# A nanobody against an NADH:ubiquinone oxidoreductase 30kDa subunit domain

The target was the NADH:ubiquinone oxidoreductase 30kDa subunit domain-containing protein from Desulfovibrionaceae.

Target sequence: MIENQIDVTLESLVGEVSKMKSDGQRMVTFSCTTIGDGQADIIYHFDKNEVLTNLRLTVDMDKPVPSISGVYFAALLIENEIQDQFDIKFDGLVLDFGRKLYLDDEVTIIPMCNNTKAMKPKK

Starting nanobody, numbered sequentially rather than by an antibody scheme: QLQLVESGGGLVQAGGSLRLSCTASGSTFLMGWFRQGPGKEREFVASILISNGRTYYVDSVKGRFTISRDNAKNTLYLQMNSLKSEDTAVYYCAAIYLSGDRFSDHWGKGTRVTVSS

Modelled complex:
Amino acid sequence: MIENQIDVTLESLVGEVSKMKSDGQRMVTFSCTTIGDGQADIIYHFDKNEVLTNLRLTVDMDKPVPSISGVYFAALLIENEIQDQFDIKFDGLVLDFGRKLYLDDEVTIIPMCNNTKAMKPKK
Amino acid sequence: QLQLVESGGGLVQAGGSLRLSCTASGSTFLMGWFRQGPGKEREFVASILISNGRTYYVDSVKGRFTISRDNAKNTLYLQMNSLKSEDTAVYYCAAIYLSGDRFSDHWGKGTRVTVSS
Repeated sequence: MIENQIDVTLESLVGEVSKMKSDGQRMVTFSCTTIGDGQADIIYHFDKNEVLTNLRLTVDMDKPVPSISGVYFAALLIENEIQDQFDIKFDGLVLDFGRKLYLDDEVTIIPMCNNTKAMKPKK
Repeated sequence: QLQLVESGGGLVQAGGSLRLSCTASGSTFLMGWFRQGPGKEREFVASILISNGRTYYVDSVKGRFTISRDNAKNTLYLQMNSLKSEDTAVYYCAAIYLSGDRFSDHWGKGTRVTVSS
């Protein structure tokens, strides 16, 4: 499996994801990992023809992230999981379960995001 | 092959009604309808969570559109009442499938709805 990584910003994320969709990329999953100092890495994993392409976004956890669920419908599940576990907000999320996602047995029995226990940001 | 087949689109006068259907192959987790009007981006319309029947609607269609599902036929419906010219769009069925620990989304080819005044 060939693997590529592209660093993206909050401003370029949706545009790069839209390019993935137009190219016929399959959304595999994405992961969220806290990296200290109130920051997290969100890595969006795509594949096509046995080539992995990863879009890496490093964000402050108190800044909203543009949702990609309008491009890839299944992303809404992972974005809701990240909101519930990391307190990271997604702007433009087409469905928002309002933290009830963990209470639905069918959704919570298949965790989609690899998690490191996050330190709460200072308030 | 996972297949989503829409039907029921057509021409209807404002104030009229249409019922869209979408037949899915295989077991679905979440199903929904999106629409794309001329020169506009695709927008969410409605969805239904298969396990418990919970429904979600965009505000502009609440009270006019009803999403429902016939589990025996694996068929999704969108009942559209009190249609307005603004509802003119290609309507797409979409589904999220769960296979093992992976989710995937699939889209139909769309069915055209035209609302005339």

All structures and effects on binding described here were computed, not measured.

## Mutant 1: G100S

Binder G100, which only grazed target I110, was given the small polar side chain of serine. The modelled interface neither improved nor deteriorated, and the starting design remained the baseline. S100 made no lasting contact with the target, so its hydroxyl probably had nothing to contribute.

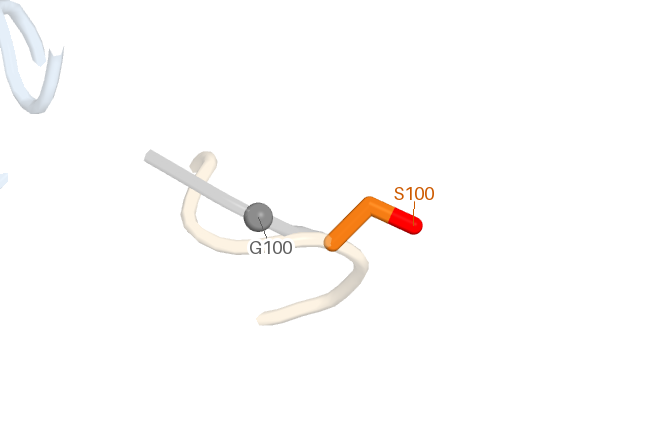
G100S, with the old residue in gray and the new in orange; target residues, blue in close-ups, are too distant to appear here. Dashes in these pictures mark polar contacts in a single prediction; the discussion ignores those that don't recur across predictions.

## Mutant 2: R102Y

Binder R102 lay near target R26, placing positive charges side by side, and was changed to uncharged tyrosine. Predicted binding stayed about the same, and the change was not kept. Y102 removed the like-charge pairing but found no steady partner. Elsewhere, binder F34 gained contact with target G70, while binder F103 lost target M112. Any relief from repulsion seems to have been small or offset.

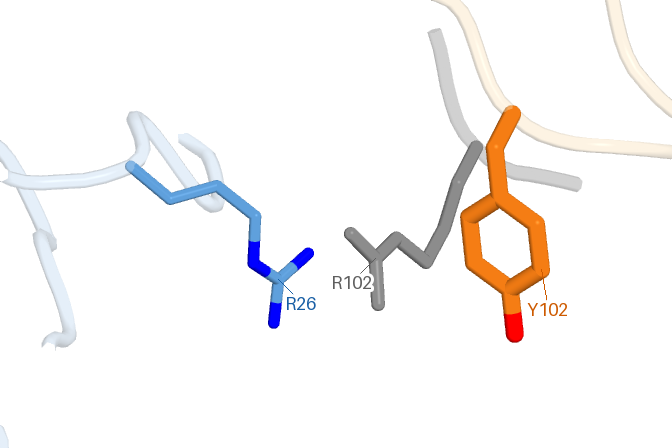
R102Y beside target R26.

## Mutant 3: I96W

Binder I96, at the start of the CDR3 loop, rested against the helical target residues F73, A74 and L77. Replacing it with tryptophan was predicted to diminish binding, so isoleucine stayed. The mutant could not be placed reliably on the target, leaving its contacts unknown. A plausible explanation is that the rigid indole was too bulky for this spot, even though the surface was hydrophobic.

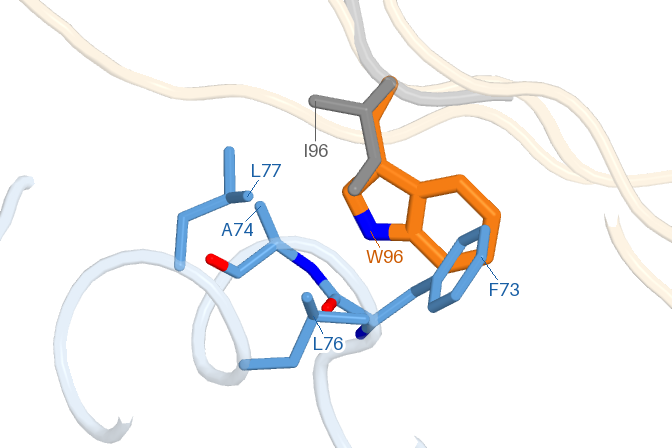
I96W laid onto the earlier design's pose, with target F73, A74, L76 and L77.

## Mutant 4: I96R

The same binder isoleucine, lying on target F73, A74 and L77, was changed to long, positively charged arginine. The modelled interface deteriorated, and the baseline held. No trustworthy binding geometry emerged. Arginine would probably have had to shed water from its charged group against a nonpolar surface that offered no compensation.

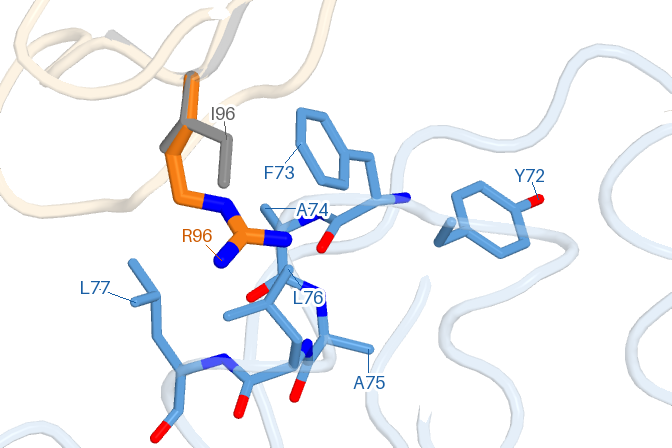
I96R laid onto the earlier design's pose, with target Y72 through L77.

## Mutant 5: F103W

Farther along CDR3, binder F103 touched target L77 and M112, and it was enlarged to tryptophan. This change was predicted to stabilize the complex, and the mutant became the baseline.

W103 kept target L77 and exchanged M112 for E106 and V107. Binder L30 also reached target L95, and binder D105 formed a hydrogen bond to the backbone of target A74, although binder R54 came near the like charge of target K100. Position 103 apparently had room for an indole, whose broader face may have seated the loop better.

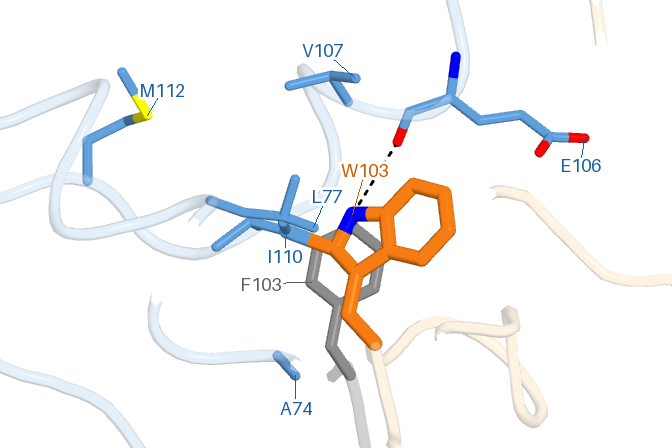
F103W among target A74, L77, E106, V107, I110 and M112.

## Mutant 6: D101G

Binder D101, a CDR3 residue with no persistent target partner, was reduced to glycine. The change made little difference to predicted binding and was not carried forward. G101 did not engage the target either, which suggests that this side chain mattered little to the interface. Binder R54 moved away from target K100 without evident benefit.

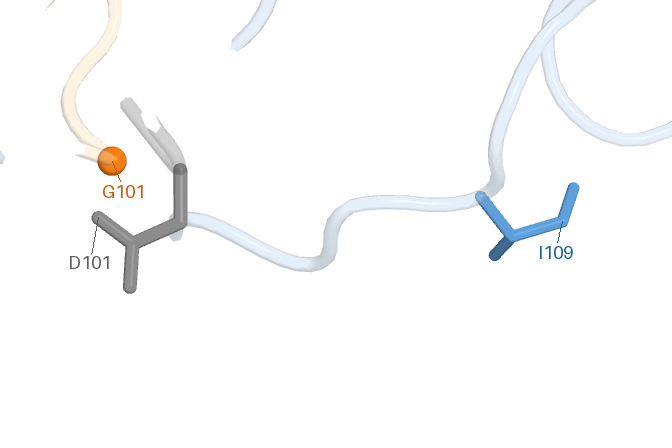
D101G with target I109.

## Mutant 7: F29H

Binder F29, in the CDR1 loop, contacted target L77, D104 and V107. It was changed to histidine, a smaller and more polar ring. The modelled complex was about as stable as before, so the baseline kept F29.

H29 only brushed target L77, and the nanobody shifted. Binder L49 met target L101, binder R102 formed a salt bridge with target D47, and the backbones of binder W103 and target V28 became hydrogen bonded. Meanwhile binder L30, R54 and W107 parted from target L95, K100 and G70, respectively. The gains and losses may have cancelled, showing how a level outcome can conceal a rearranged interface.

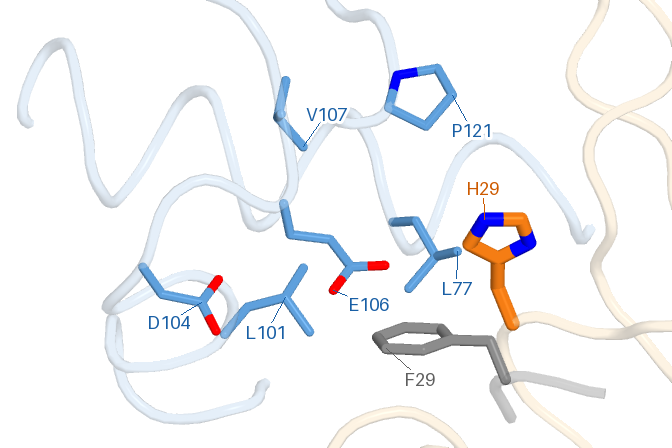
F29H with target residues including L77, L101, D104 and V107.

## Mutant 8: I96M

Binder I96, now touching target F73, A74, L76 and L77, was changed to methionine, which is similar in size but unbranched. The substitution was predicted to destabilize the complex and was dropped.

M96 reached the same target residues. Binder D105 even gained a salt bridge with target K21, and binder R54 left target K100, so the contacts did not explain the result. Perhaps the more flexible methionine paid a higher price for holding the shape that isoleucine adopted readily.

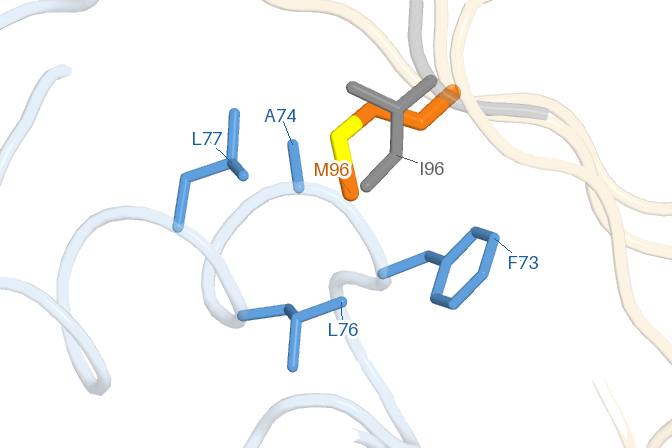
I96M against target F73, A74, L76 and L77.

## Mutant 9: L30F

Binder L30 in CDR1 touched both F73 on the target's helix and L95 and F97 on a target loop. With phenylalanine in its place, the modelled interface improved, and L30F joined F103W in the baseline.

F30 retained those partners and added target L76 and L77. The nanobody shifted, letting binder R102 form a salt bridge with target D47, while binder W103 lay against target T29 and made a backbone hydrogen bond with V28 on the same strand. Binder F29, F44 and R54 drew away from target V107, V94 and K100, respectively. The same salt bridge and hydrogen bond had appeared with F29H for no net gain, so the likelier source of the benefit was the larger ring filling hydrophobic space between helix and loop.

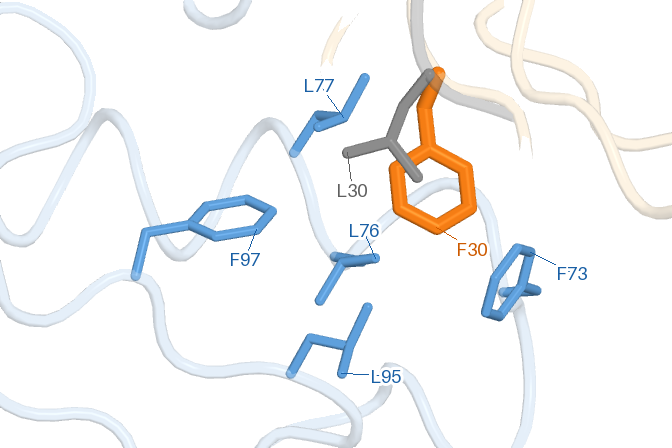
L30F, with the old binder laid onto the new pose, among target F73, L76, L77, L95 and F97.

## Mutant 10: F29W

In the new pose, binder F29 made only glancing contact with target L77. Changing it to tryptophan was predicted to diminish binding, and phenylalanine was retained. W29 touched target L77 just as lightly, so the contacts offered no clear cause. The larger ring may have been awkward to accommodate while burying little extra surface.

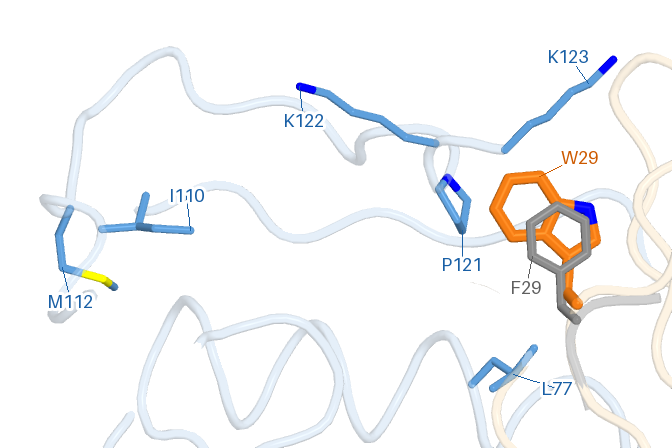
F29W with target L77, I110, M112 and P121 through K123.

## Mutant 11: N52D

Binder N52 in the CDR2 loop, just within reach of target L101, was changed to aspartate, which has a similar shape but a negative charge. Predicted binding was essentially unchanged, and the baseline stood. D52 skimmed target Y102, and binder D105 picked up contact with target A74. The new charge formed no salt bridge, which may be why it achieved so little.

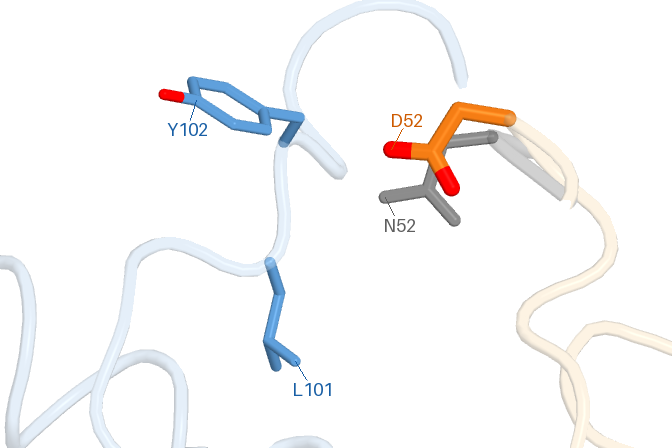
N52D near target L101 and Y102.

## Mutant 12: I96A

Binder I96 still covered target F73, A74, L76 and L77 when it was trimmed to alanine. The modelled interface deteriorated sharply, and the change was rejected. No dependable pose was found for the mutant. A lone methyl group probably left a gap over the helix, removing packing on which the rest of the interface relied.

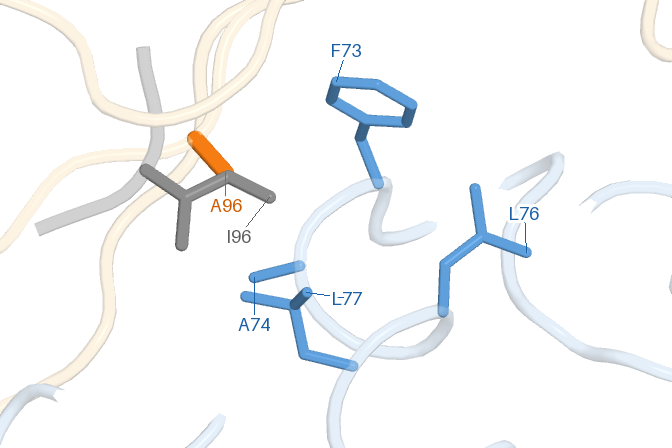
I96A with target F73, A74, L76 and L77.

## Mutant 13: W103F

Binder W103 lay against target T29 and I78 and shared a backbone hydrogen bond with target V28. Returning it to phenylalanine was predicted to destabilize the complex severely, so tryptophan stayed.

F103 bonded to the backbone of target M27 instead and touched target M27, A74, I78, I110 and P111. Binder L98 gained target P111, but binder F30 lost target L76 and F97. The smaller ring seems to have settled differently and disturbed packing elsewhere, despite having more neighbors. The penalty exceeded the original gain from F103W, suggesting that the pose adopted with L30F depended more heavily on tryptophan.

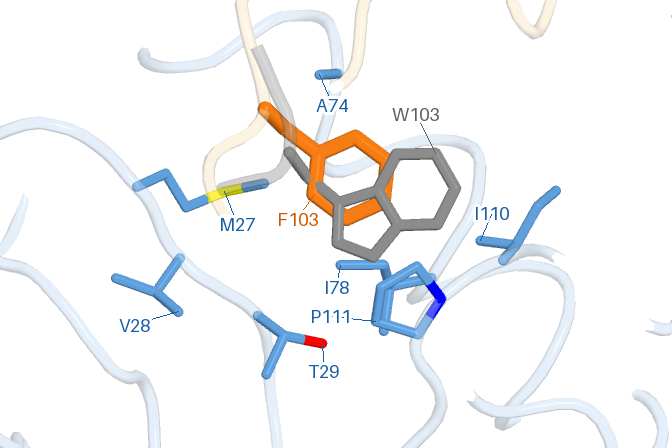
W103F among target M27, V28, T29, A74, I78, I110 and P111.

## Mutant 14: L49I

Binder L49, near the start of CDR2, touched target L101. It was changed to isoleucine, moving the side chain's branch closer to the backbone. This was predicted to boost binding, and the baseline now carried L30F, L49I and F103W.

I49 reached target F97 as well as L101. Binder Y56 gained a hydrogen bond to the backbone of target K100, while binder F34 lost contact with target V94. Because leucine and isoleucine are alike in size and hydrophobicity, the benefit probably came from a better match to the shape of the target loop.

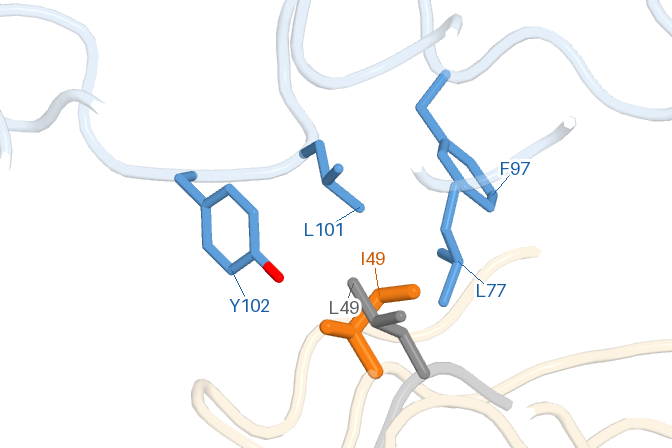
L49I with target L77, F97, L101 and Y102.

## Mutant 15: W103F

With I49 present, binder W103 still contacted target T29 and I78 and the backbone of V28, and it was again changed to phenylalanine. The modelled interface deteriorated greatly, leaving the baseline as it was.

This time F103 preserved the hydrogen bond with target V28 and touched target L77 and I78, but not T29. Binder N52 and Y56 lost their hydrogen bonds to the backbones of target L101 and K100, respectively. Keeping the bond to the strand was evidently not enough. In both reversions, contact with target T29 vanished along with interactions elsewhere, so the indole may have helped orient the whole nanobody.

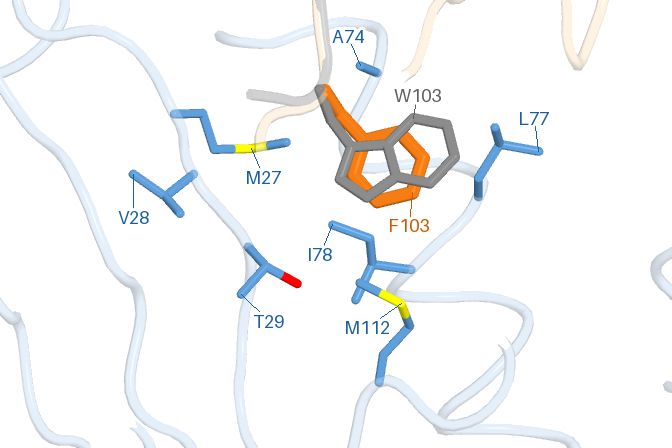
W103F among target M27, V28, T29, A74, L77, I78 and M112.

## Mutant 16: W103P

Proline was substituted for binder W103, whose ring met target T29 and I78 and whose backbone paired with target V28. The change was predicted to diminish binding drastically and was discarded. The mutant's position on the target was too uncertain to interpret. Proline lacks both a broad aromatic surface and a backbone NH, and it restricts loop shape, so it could have undermined packing and strand pairing together.

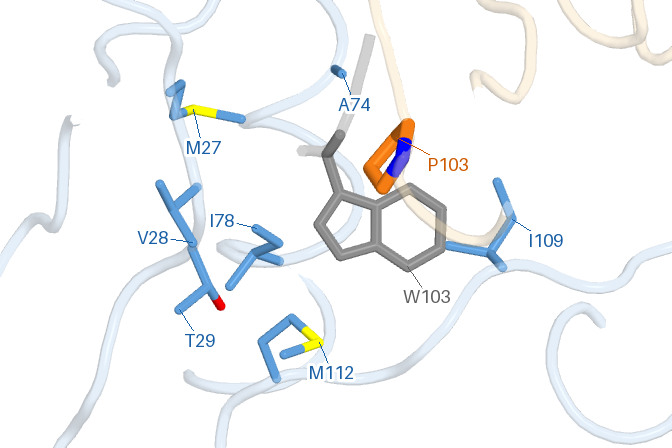
W103P with target residues including M27, V28, T29 and I78.

## Mutant 17: I96A

Binder I96, in contact with target F73, A74, L76 and L77, was changed to alanine in the baseline containing I49. The truncation was predicted to destabilize the complex strongly, and I96 was kept. As before, no credible pose emerged. The better fit at the target loop apparently could not make up for lost packing on the helix.

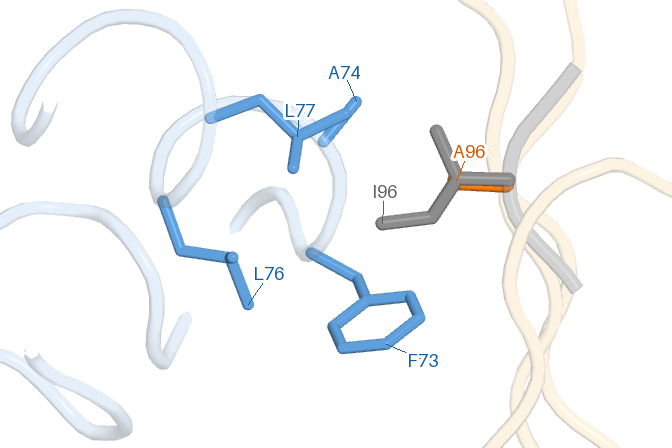
I96A beside target F73, A74, L76 and L77.

## Mutant 18: D105P

Binder D105, near the end of CDR3, leaned on target F73 and was changed to proline. The modelled interface deteriorated badly, so aspartate remained. The mutant had no reliable placement from which to read contacts. Proline may have distorted the base of the loop carrying binder I96 and W103, although this mutant could not separate a backbone effect from the loss of the aspartate side chain.

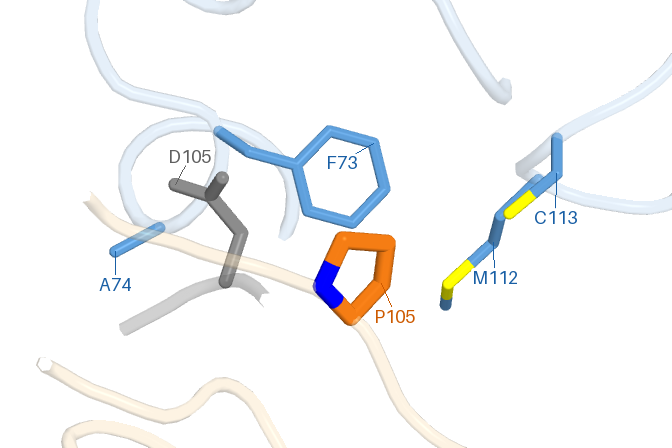
D105P with target F73, A74, M112 and C113.

## Mutant 19: S47V

Binder S47, in the framework just before CDR2, lightly touched target L95 and F97. Changing it to the larger, nonpolar valine was predicted to diminish binding, and the baseline kept serine. V47 made fuller contact with both target residues, so the contacts alone did not account for the loss. The branched side chain may have crowded its neighbors, or the serine hydroxyl may have had a role within the nanobody.

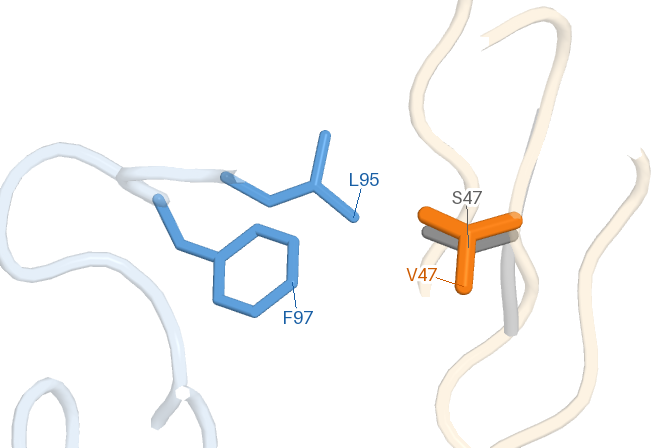
S47V beside target L95 and F97.

## The best design

The best design was mutant 14, carrying L30F, L49I and F103W. Its modelled interface improved greatly over that of the starting design, although confidence in the predicted interface was only moderate.

Final sequence: QLQLVESGGGLVQAGGSLRLSCTASGSTFFMGWFRQGPGKEREFVASIIISNGRTYYVDSVKGRFTISRDNAKNTLYLQMNSLKSEDTAVYYCAAIYLSGDRWSDHWGKGTRVTVSS

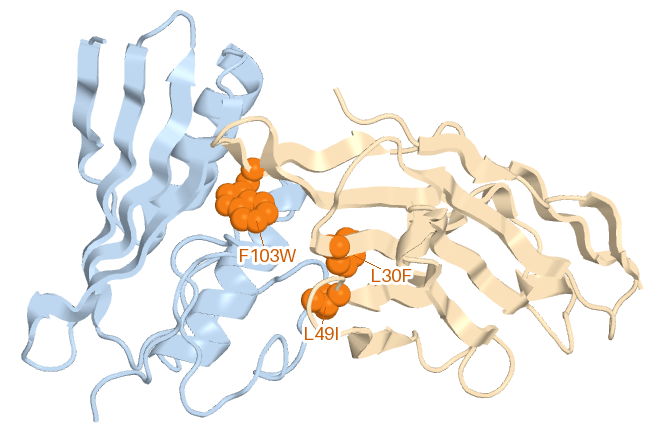
The whole final complex, with the target in pale blue, the binder in pale orange and the side chains that differ from the start as orange spheres.

## What the target wanted from a binder

The predictions favored closely fitted hydrophobic cover for the target's helical patch of F73, A74, L76 and L77. Isoleucine suited binder position 96 better than anything else tried, and phenylalanine was preferred to leucine at position 30, where it spanned the helix and target L95. Binder F34, D105 and W107 also surrounded target F73, and binder F44 touched target L95, though the aromatic residues among these were never varied.

Beside that patch, the predictions favored tryptophan at binder position 103, with its ring against target T29 and I78 and its backbone paired with target V28. At the target loop they favored isoleucine at binder position 49, against target F97 and L101, accompanied by hydrogen bonds from binder N52, R54 and Y56 to the loop's backbone. Binder R102 formed a salt bridge with target D47 while still close to target R26, but its value in that pose was untested.

On the binder, the predictions argued against alanine, methionine, tryptophan or arginine at 96, phenylalanine at 103, proline at 103 or 105, tryptophan at 29 and valine at 47. The changes tried at the loosely engaged positions 52, 100 and 101 made little difference. Overall, predicted binding benefited from refining the size and shape of hydrophobic side chains already pressed against the target, whereas added bulk or extra contacts alone were no assurance of a gain.